Changes to a minibinder against a streptococcal aspartyl-tRNA synthetase

The target was aspartyl-tRNA synthetase from Streptococcus.

Target sequence: MSRLITNLIGQKVNIVMEDGRLEWEILDVDGDWVYLERTDKKGNRTEKYIPIDAIYSIERLTLASEGK

Starting binder, of 87 residues: SMSEERIERLFDSAAEFFRRLARRVERGEGDPRPMLRAVYRYLVRLRRRSRRLKPEIRETLRELKEFMREYYPEELAELEAEEAAEQ

The two are predicted to dock like this:
């Protein structure tokens, strides 16, 4: 699990947790904990460390230009 | 809402992370204040939600507070004020 999330560092992904689905950038992984960042529509920046077990699923958006 | 089994796994993860972070601080490795803050907040949330694990979570929080009082007293003061405001 953590190795898979480590491969996503630097990417923006949809993360489903108890509070819903939001898009986060994964900034770092430290053992079982993940450092996340997002900016909302108003420009407010939120940083969060969470345990991997709190994540229900991760949905990766792959844009056509990124897949080349 | 979370099941007690899930709360227990999350609590175990947070307690383990705290102990790894404490070892890093004692070795002078990095600046784990954002991570310690996250663990503190997460334990407070789990304590509030748990029916069975409140005593265990309170004990780990007490240990975390004692640790932060020694190394990061200003950070602890902010977290305690935040916790008190949420009650």

All structures and outcomes here were computed, and none was measured in a laboratory.

With Ala38Gly engineered into its second helix, the binder was predicted to be a looser partner for the target. Neither the starting design nor the mutant settled into a reliable binding position, so no contact could explain the difference. The starting sequence remained the working design.

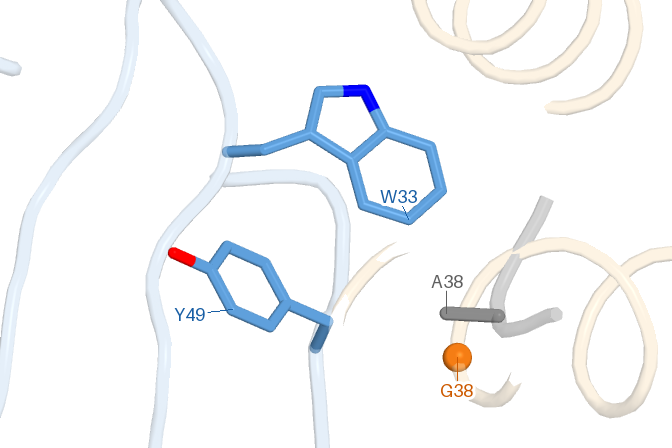
Ala38Gly near the target's Trp33 and Tyr49, with the old side chain in gray, the new one in orange and target residues in blue. Here and below, any dashes link polar atoms that lie close in one sampled model; a bond that most other predictions lack is treated as absent in the text.

When Phe17Val was introduced into the first helix, predicted binding declined. An aromatic ring had given way to a small, branched side chain, but the model still could not place the binder with confidence, and the cause was unclear.

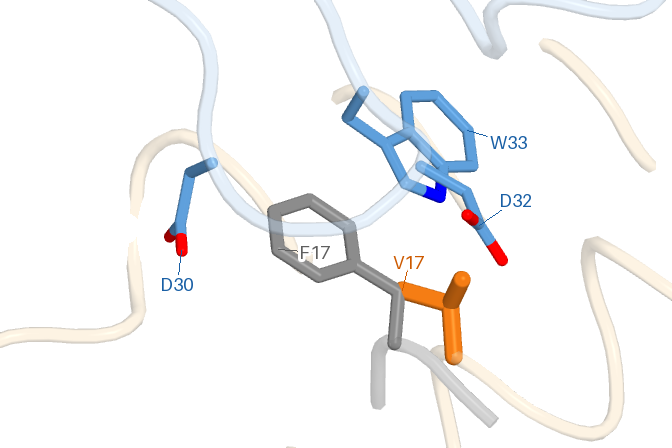
Phe17Val beside the target's Asp30, Asp32 and Trp33.

The model indicated that Leu10Ala, also in the first helix, weakened the interface. The change removed most of a hydrophobic side chain, though again there was no dependable complex in which to trace the loss.

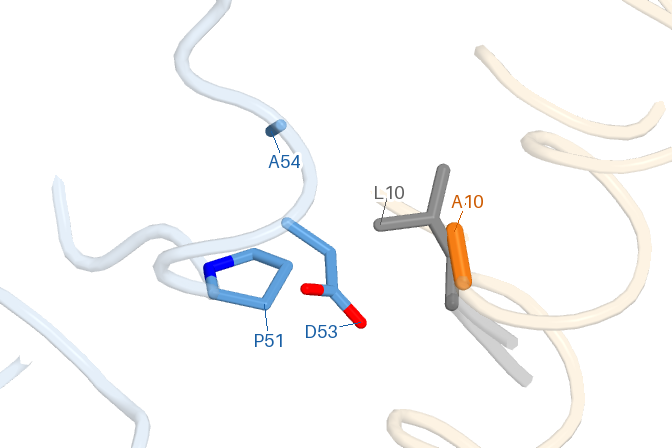
Leu10Ala with the target's Pro51, Asp53 and Ala54.

Carrying Met35Gln in its second helix, the binder was expected to be a far tighter partner. A well-defined complex now appeared, in which Gln35 hydrogen-bonded to the target's Asp30 and Tyr49 and lay against the tyrosine. Glutamine is about as long as methionine, but its amide can both donate and accept hydrogen bonds, which probably suited these polar groups on the target's strands. This mutant became the working design.

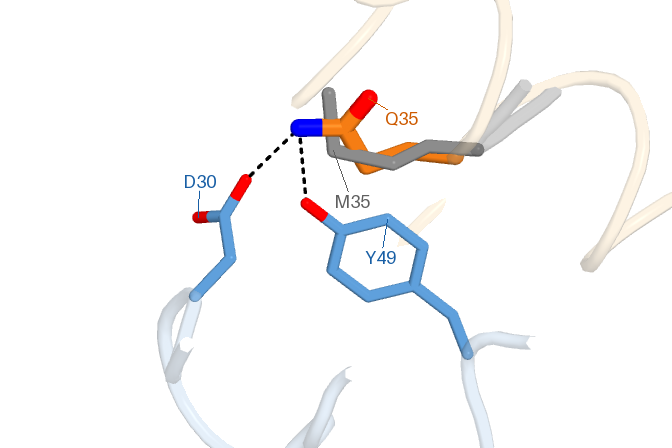
Met35Gln alongside the target's Asp30 and Tyr49.

When Ser13Met was made in the first helix, modelled binding fell. Ser13 had formed a hydrogen bond with the target's Trp33, whereas methionine rested against the target's Asp32, Pro51 and Asp53. The binder's Arg6 also lost its hydrogen bond to the backbone of the target's Ala54. Nonpolar bulk among acidic residues was apparently a poor exchange for a small hydroxyl group, and Ser13 was kept.

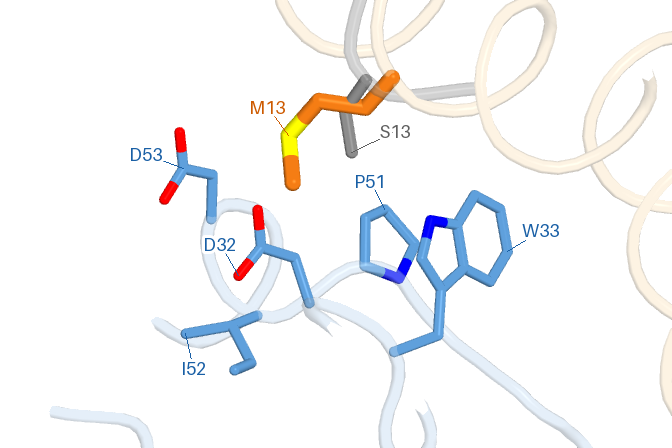
Ser13Met among the target's Asp32, Trp33, Pro51, Ile52 and Asp53.

According to the model, Tyr42Trp in the second helix strengthened the interface. Tyrosine had packed against the target's Trp33 and Pro51, and the larger indole covered these while also reaching the target's Ala54. The binder's Ala38 came to rest on that same Trp33, and its Arg45 no longer lay close to the like charge of the target's Lys48. Fuller coverage of the hydrophobic patch and less repulsion plausibly outweighed the loss of the bond from the binder's Arg6 to the Ala54 backbone. Trp42 joined Gln35 in the working design.

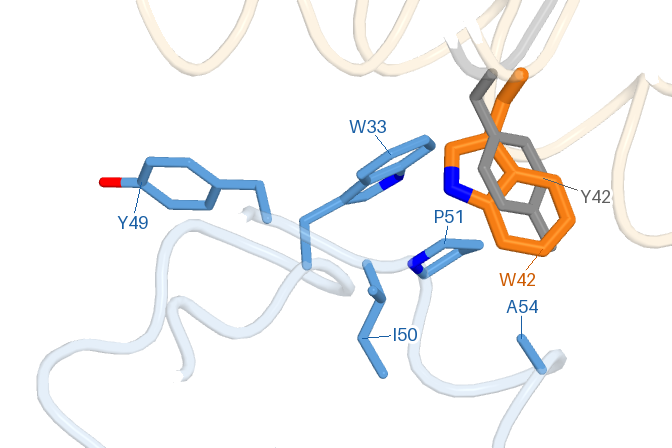
Tyr42Trp with the target's Trp33, Tyr49, Ile50, Pro51 and Ala54.

With Arg9Ile in its first helix, the binder was predicted to be a much looser partner. Arg9 had only grazed the target's Asp53, and isoleucine packed against it, offering the carboxylate no compensating charge. The binder's Arg45 gained a salt bridge to the target's Glu18, but Gln35 lost its bond to the target's Asp30 and Ala38 left the target's Trp33. The small direct contact of Arg9 may have understated its electrostatic value.

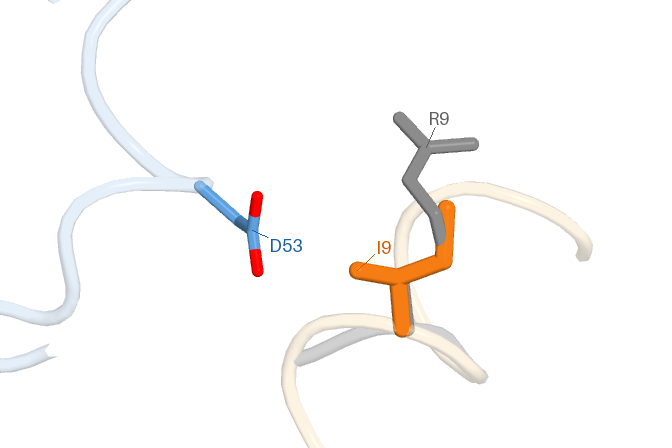
Arg9Ile next to the target's Asp53.

When Ala14Lys was introduced into the first helix, computed binding dropped sharply. Alanine had sat against the target's Trp33, and with lysine the model no longer found a convincing complex. A long, charged side chain probably could not fit a space suited to a methyl group.

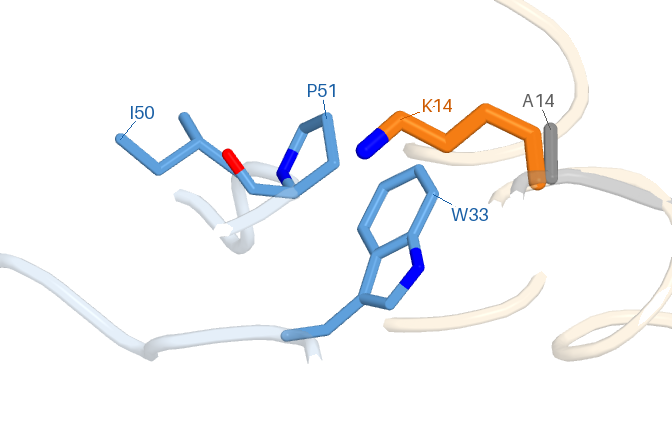
Ala14Lys, overlaid on the working design's binding position, with the target's Trp33, Ile50 and Pro51.

The model suggested that Arg20His, farther along the first helix, greatly weakened the interface. Arginine had brushed the target's Gly31 and Asp32. Histidine instead made slight contact with the target's Asp30, which lost its hydrogen bond to the binder's Gln35. Shorter and mostly uncharged, histidine may have complemented this acidic stretch poorly.

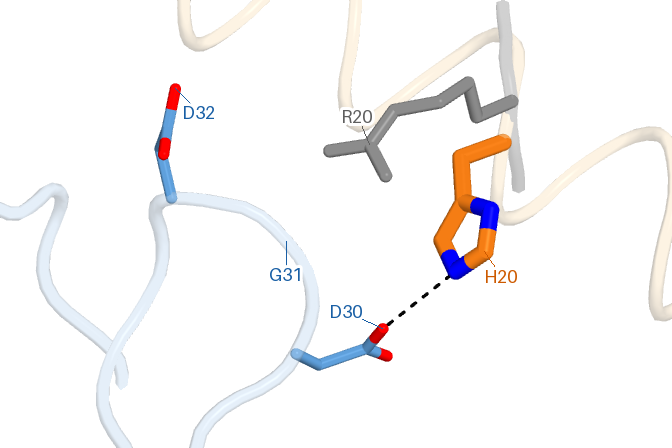
Arg20His near the target's Asp30, Gly31 and Asp32.

Given Phe17Ile, the binder was expected to hold the target far more loosely. In the working design, Phe17 packed against the target's Asp30 and Trp33, but the mutant could not be placed reliably. Isoleucine, like the valine tried earlier, is hydrophobic yet branches near the backbone and lacks a flat face. Ring shape therefore seemed to matter as well as hydrophobicity.

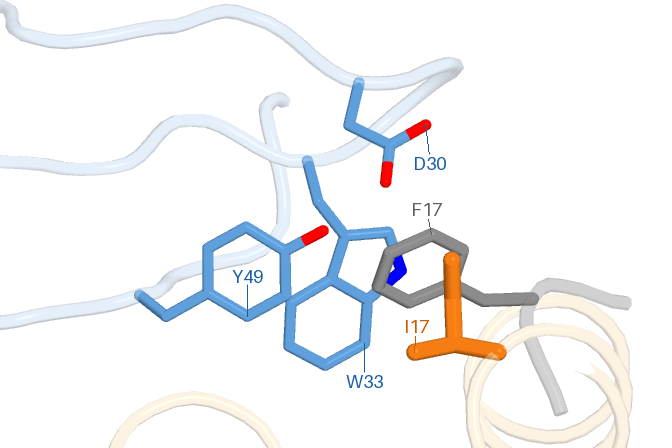
Phe17Ile with the target's Asp30, Trp33 and Tyr49.

When Arg20Gln was introduced, predicted binding declined. The light contact of arginine with the target's Gly31 and Asp32 disappeared, and glutamine made no consistent contact in its place. Together with the histidine mutant, this suggested that a long, positive side chain helped near the target's aspartates even without a close pairing.

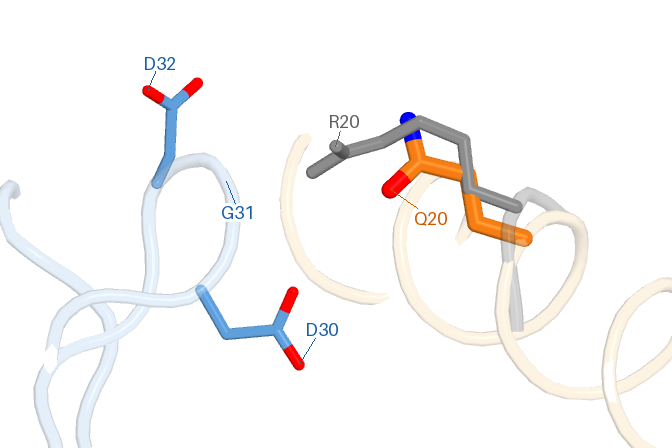
Arg20Gln beside the target's Asp30, Gly31 and Asp32.

In the model, Met2Phe, in the loop at the binder's amino terminus, left the interface about as strong as before. Methionine had scarcely reached the target's Glu18, whereas phenylalanine packed against both that residue and the target's Tyr56. The binder's Arg9 also formed a salt bridge with the target's Asp53. These added contacts brought no clear benefit, perhaps because a chain end is costly to immobilize, and the change was not kept.

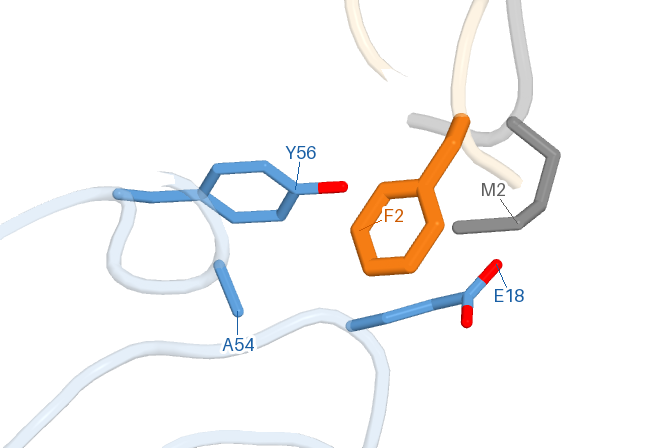
Met2Phe with the target's Glu18, Ala54 and Tyr56.

With Ala38Val engineered into it, the binder was predicted to be a much looser partner. Ala38 had fitted against the target's Trp33 and Tyr49, and with valine no trustworthy complex remained. The branched side chain probably crowded these rings and kept the second helix from approaching.

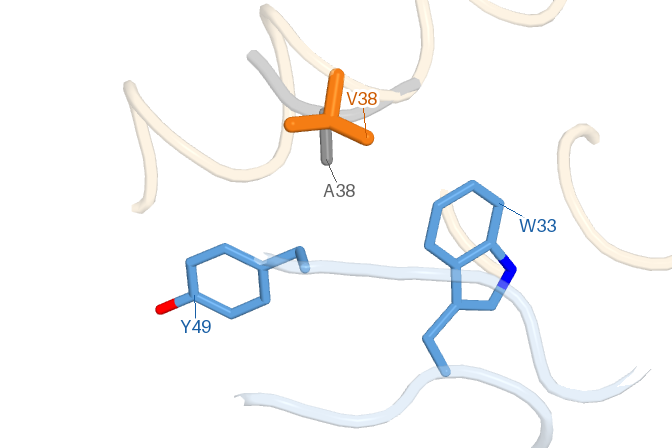
Ala38Val against the target's Trp33 and Tyr49.

When Gln35Glu was made, modelled binding fell. Glutamate kept the packing and hydrogen bond with the target's Tyr49 but lost the bond to the target's Asp30, and the binder's Ala38 parted from the target's Trp33. New links from the binder's Arg9 to the target's Asp53, and from its Ser13 to the target's Asp32 and Trp33, did not compensate. Charged glutamate, like methionine, cannot donate a hydrogen bond to aspartate, and it would also repel one. The amide thus appeared to be the useful feature of Gln35.

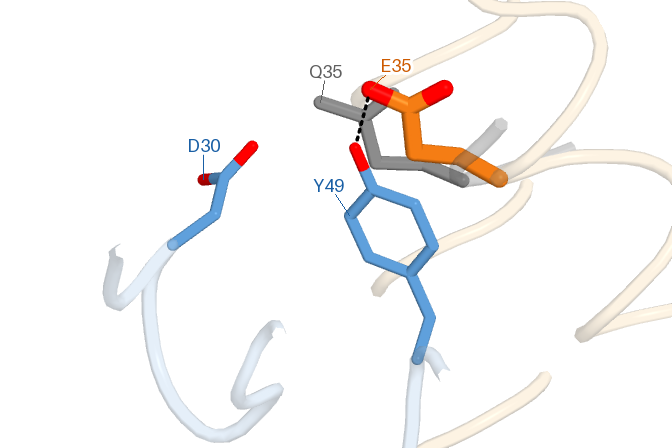
Gln35Glu with the target's Asp30 and Tyr49.

The model indicated that Pro34Gly, early in the second helix, left the strength of the interface essentially intact. Proline had packed against the target's Tyr49, which glycine only grazed. The binder's Gln35 lost its bonds to the target's Asp30 and Tyr49, and Ala38 its contact with the target's Trp33. In return, the binder's Arg9, Ser13 and Arg20 bonded to the target's Asp53, Asp32 and Asp30 backbone, respectively. Gains on the first helix seemed to offset losses on the second, and Pro34 stayed.

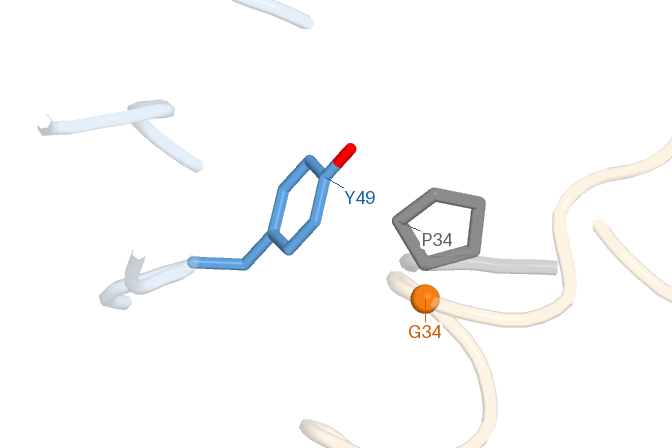
Pro34Gly next to the target's Tyr49.

Carrying Phe17Gln, the binder was expected to be a looser partner. Where phenylalanine had lain against the target's Asp30 and Trp33, glutamine packed on Trp33 and Tyr49 and hydrogen-bonded to Tyr49 and the Asp30 backbone. The binder's Arg9 and Arg20 gained salt bridges, and its Ser13 a backbone hydrogen bond. However, the binder's Gln35 lost its hydrogen bonds to the target, and Pro34 left the target's Tyr49. The new amide may have competed with Gln35 while, like valine and isoleucine, failing to replace the ring.

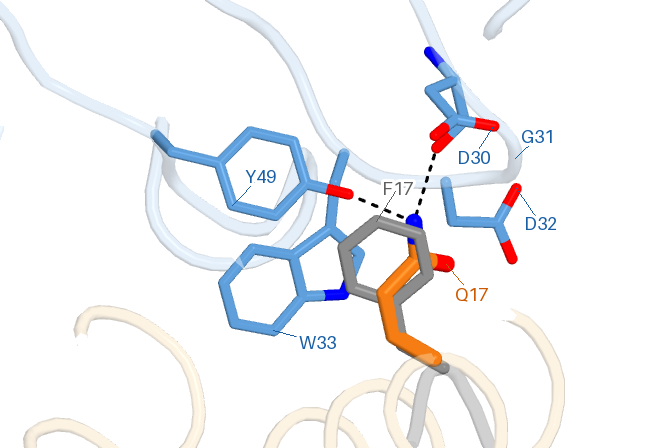
Phe17Gln among the target's Asp30, Gly31, Asp32, Trp33 and Tyr49.

When Val39Ile was introduced into the second helix, computed binding declined. Either residue made only glancing contact with the target's Trp33. The binder's Arg9 and Arg20 gained salt bridges to the target's Asp53 and Asp30, but Gln35 lost its bond to that aspartate at position 30, and Ala38 slipped off the target's Trp33. The extra carbon may have nudged the helix out of place.

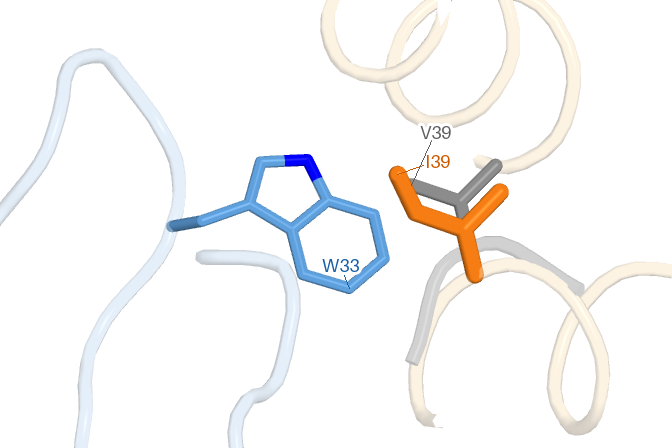
Val39Ile near the target's Trp33.

According to the model, Ala38Gly strengthened the interface when made in the working design. Glycine touched the target's Trp33 and Tyr49 more lightly than alanine had, while the binder's Pro34 gained packing against the target's Tyr35. Removing the methyl group may have let the helix settle closer, consistent with the crowding inferred for valine. The same change had been unfavorable in the starting design, which lacked Gln35 and Trp42. Glycine tends to destabilize helices, and perhaps repaid that cost only once the binder had a defined seat. Gly38 was kept.

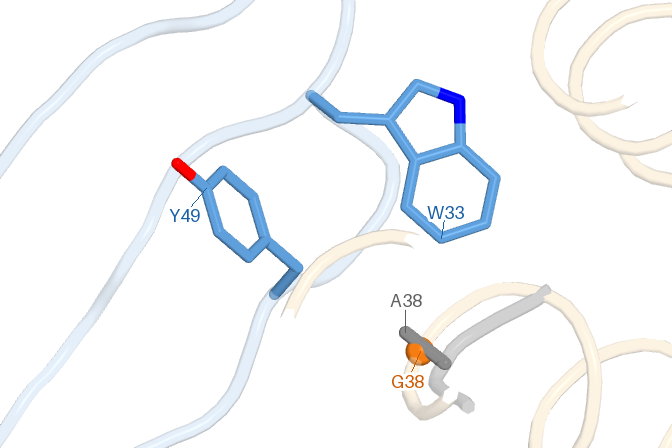
Ala38Gly in the working design, with the target's Trp33 and Tyr49.

The best design overall combined Met35Gln, Tyr42Trp and Ala38Gly. It formed a confidently modelled complex and was predicted to bind far better than the starting design.

Final sequence: SMSEERIERLFDSAAEFFRRLARRVERGEGDPRPQLRGVYRWLVRLRRRSRRLKPEIRETLRELKEFMREYYPEELAELEAEEAAEQ

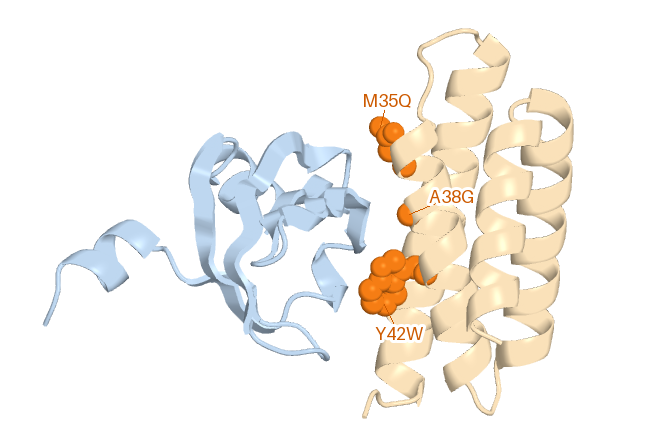
The whole final complex, with the target in pale blue, the binder in pale orange and the side chains that differ from the start as orange spheres.

The predictions favored a binder that closely surrounded the target's Trp33, with a small hydrogen-bonding residue at binder position 13, alanine at 14, an aromatic ring at 17 and tryptophan at 42. The binder's Trp42 and Leu10 covered the target's neighboring Pro51 and Ala54. At binder position 35, a neutral amide suited the target's Asp30 and Tyr49. Beside it, Pro34 packed against the target's Tyr35 and Tyr49, and once Gln35 and Trp42 were present, position 38 did best with glycine.

Around this center, the predictions favored positive side chains facing the target's acidic surface. The binder's Arg24 and Arg49 paired with the target's Asp30 and Glu18, and its Arg6 bonded to the backbone of the target's Asp53 and lay against Tyr56. Arg9 and Arg20 of the binder were worth keeping despite their light contacts. The predictions disfavored larger side chains at binder positions 13, 14, 38 and 39, loss of the ring at 17, and a negative charge at 35. Extra salt bridges brought no predicted gain when they came at the expense of the contacts around the target's Asp30, Trp33 and Tyr49.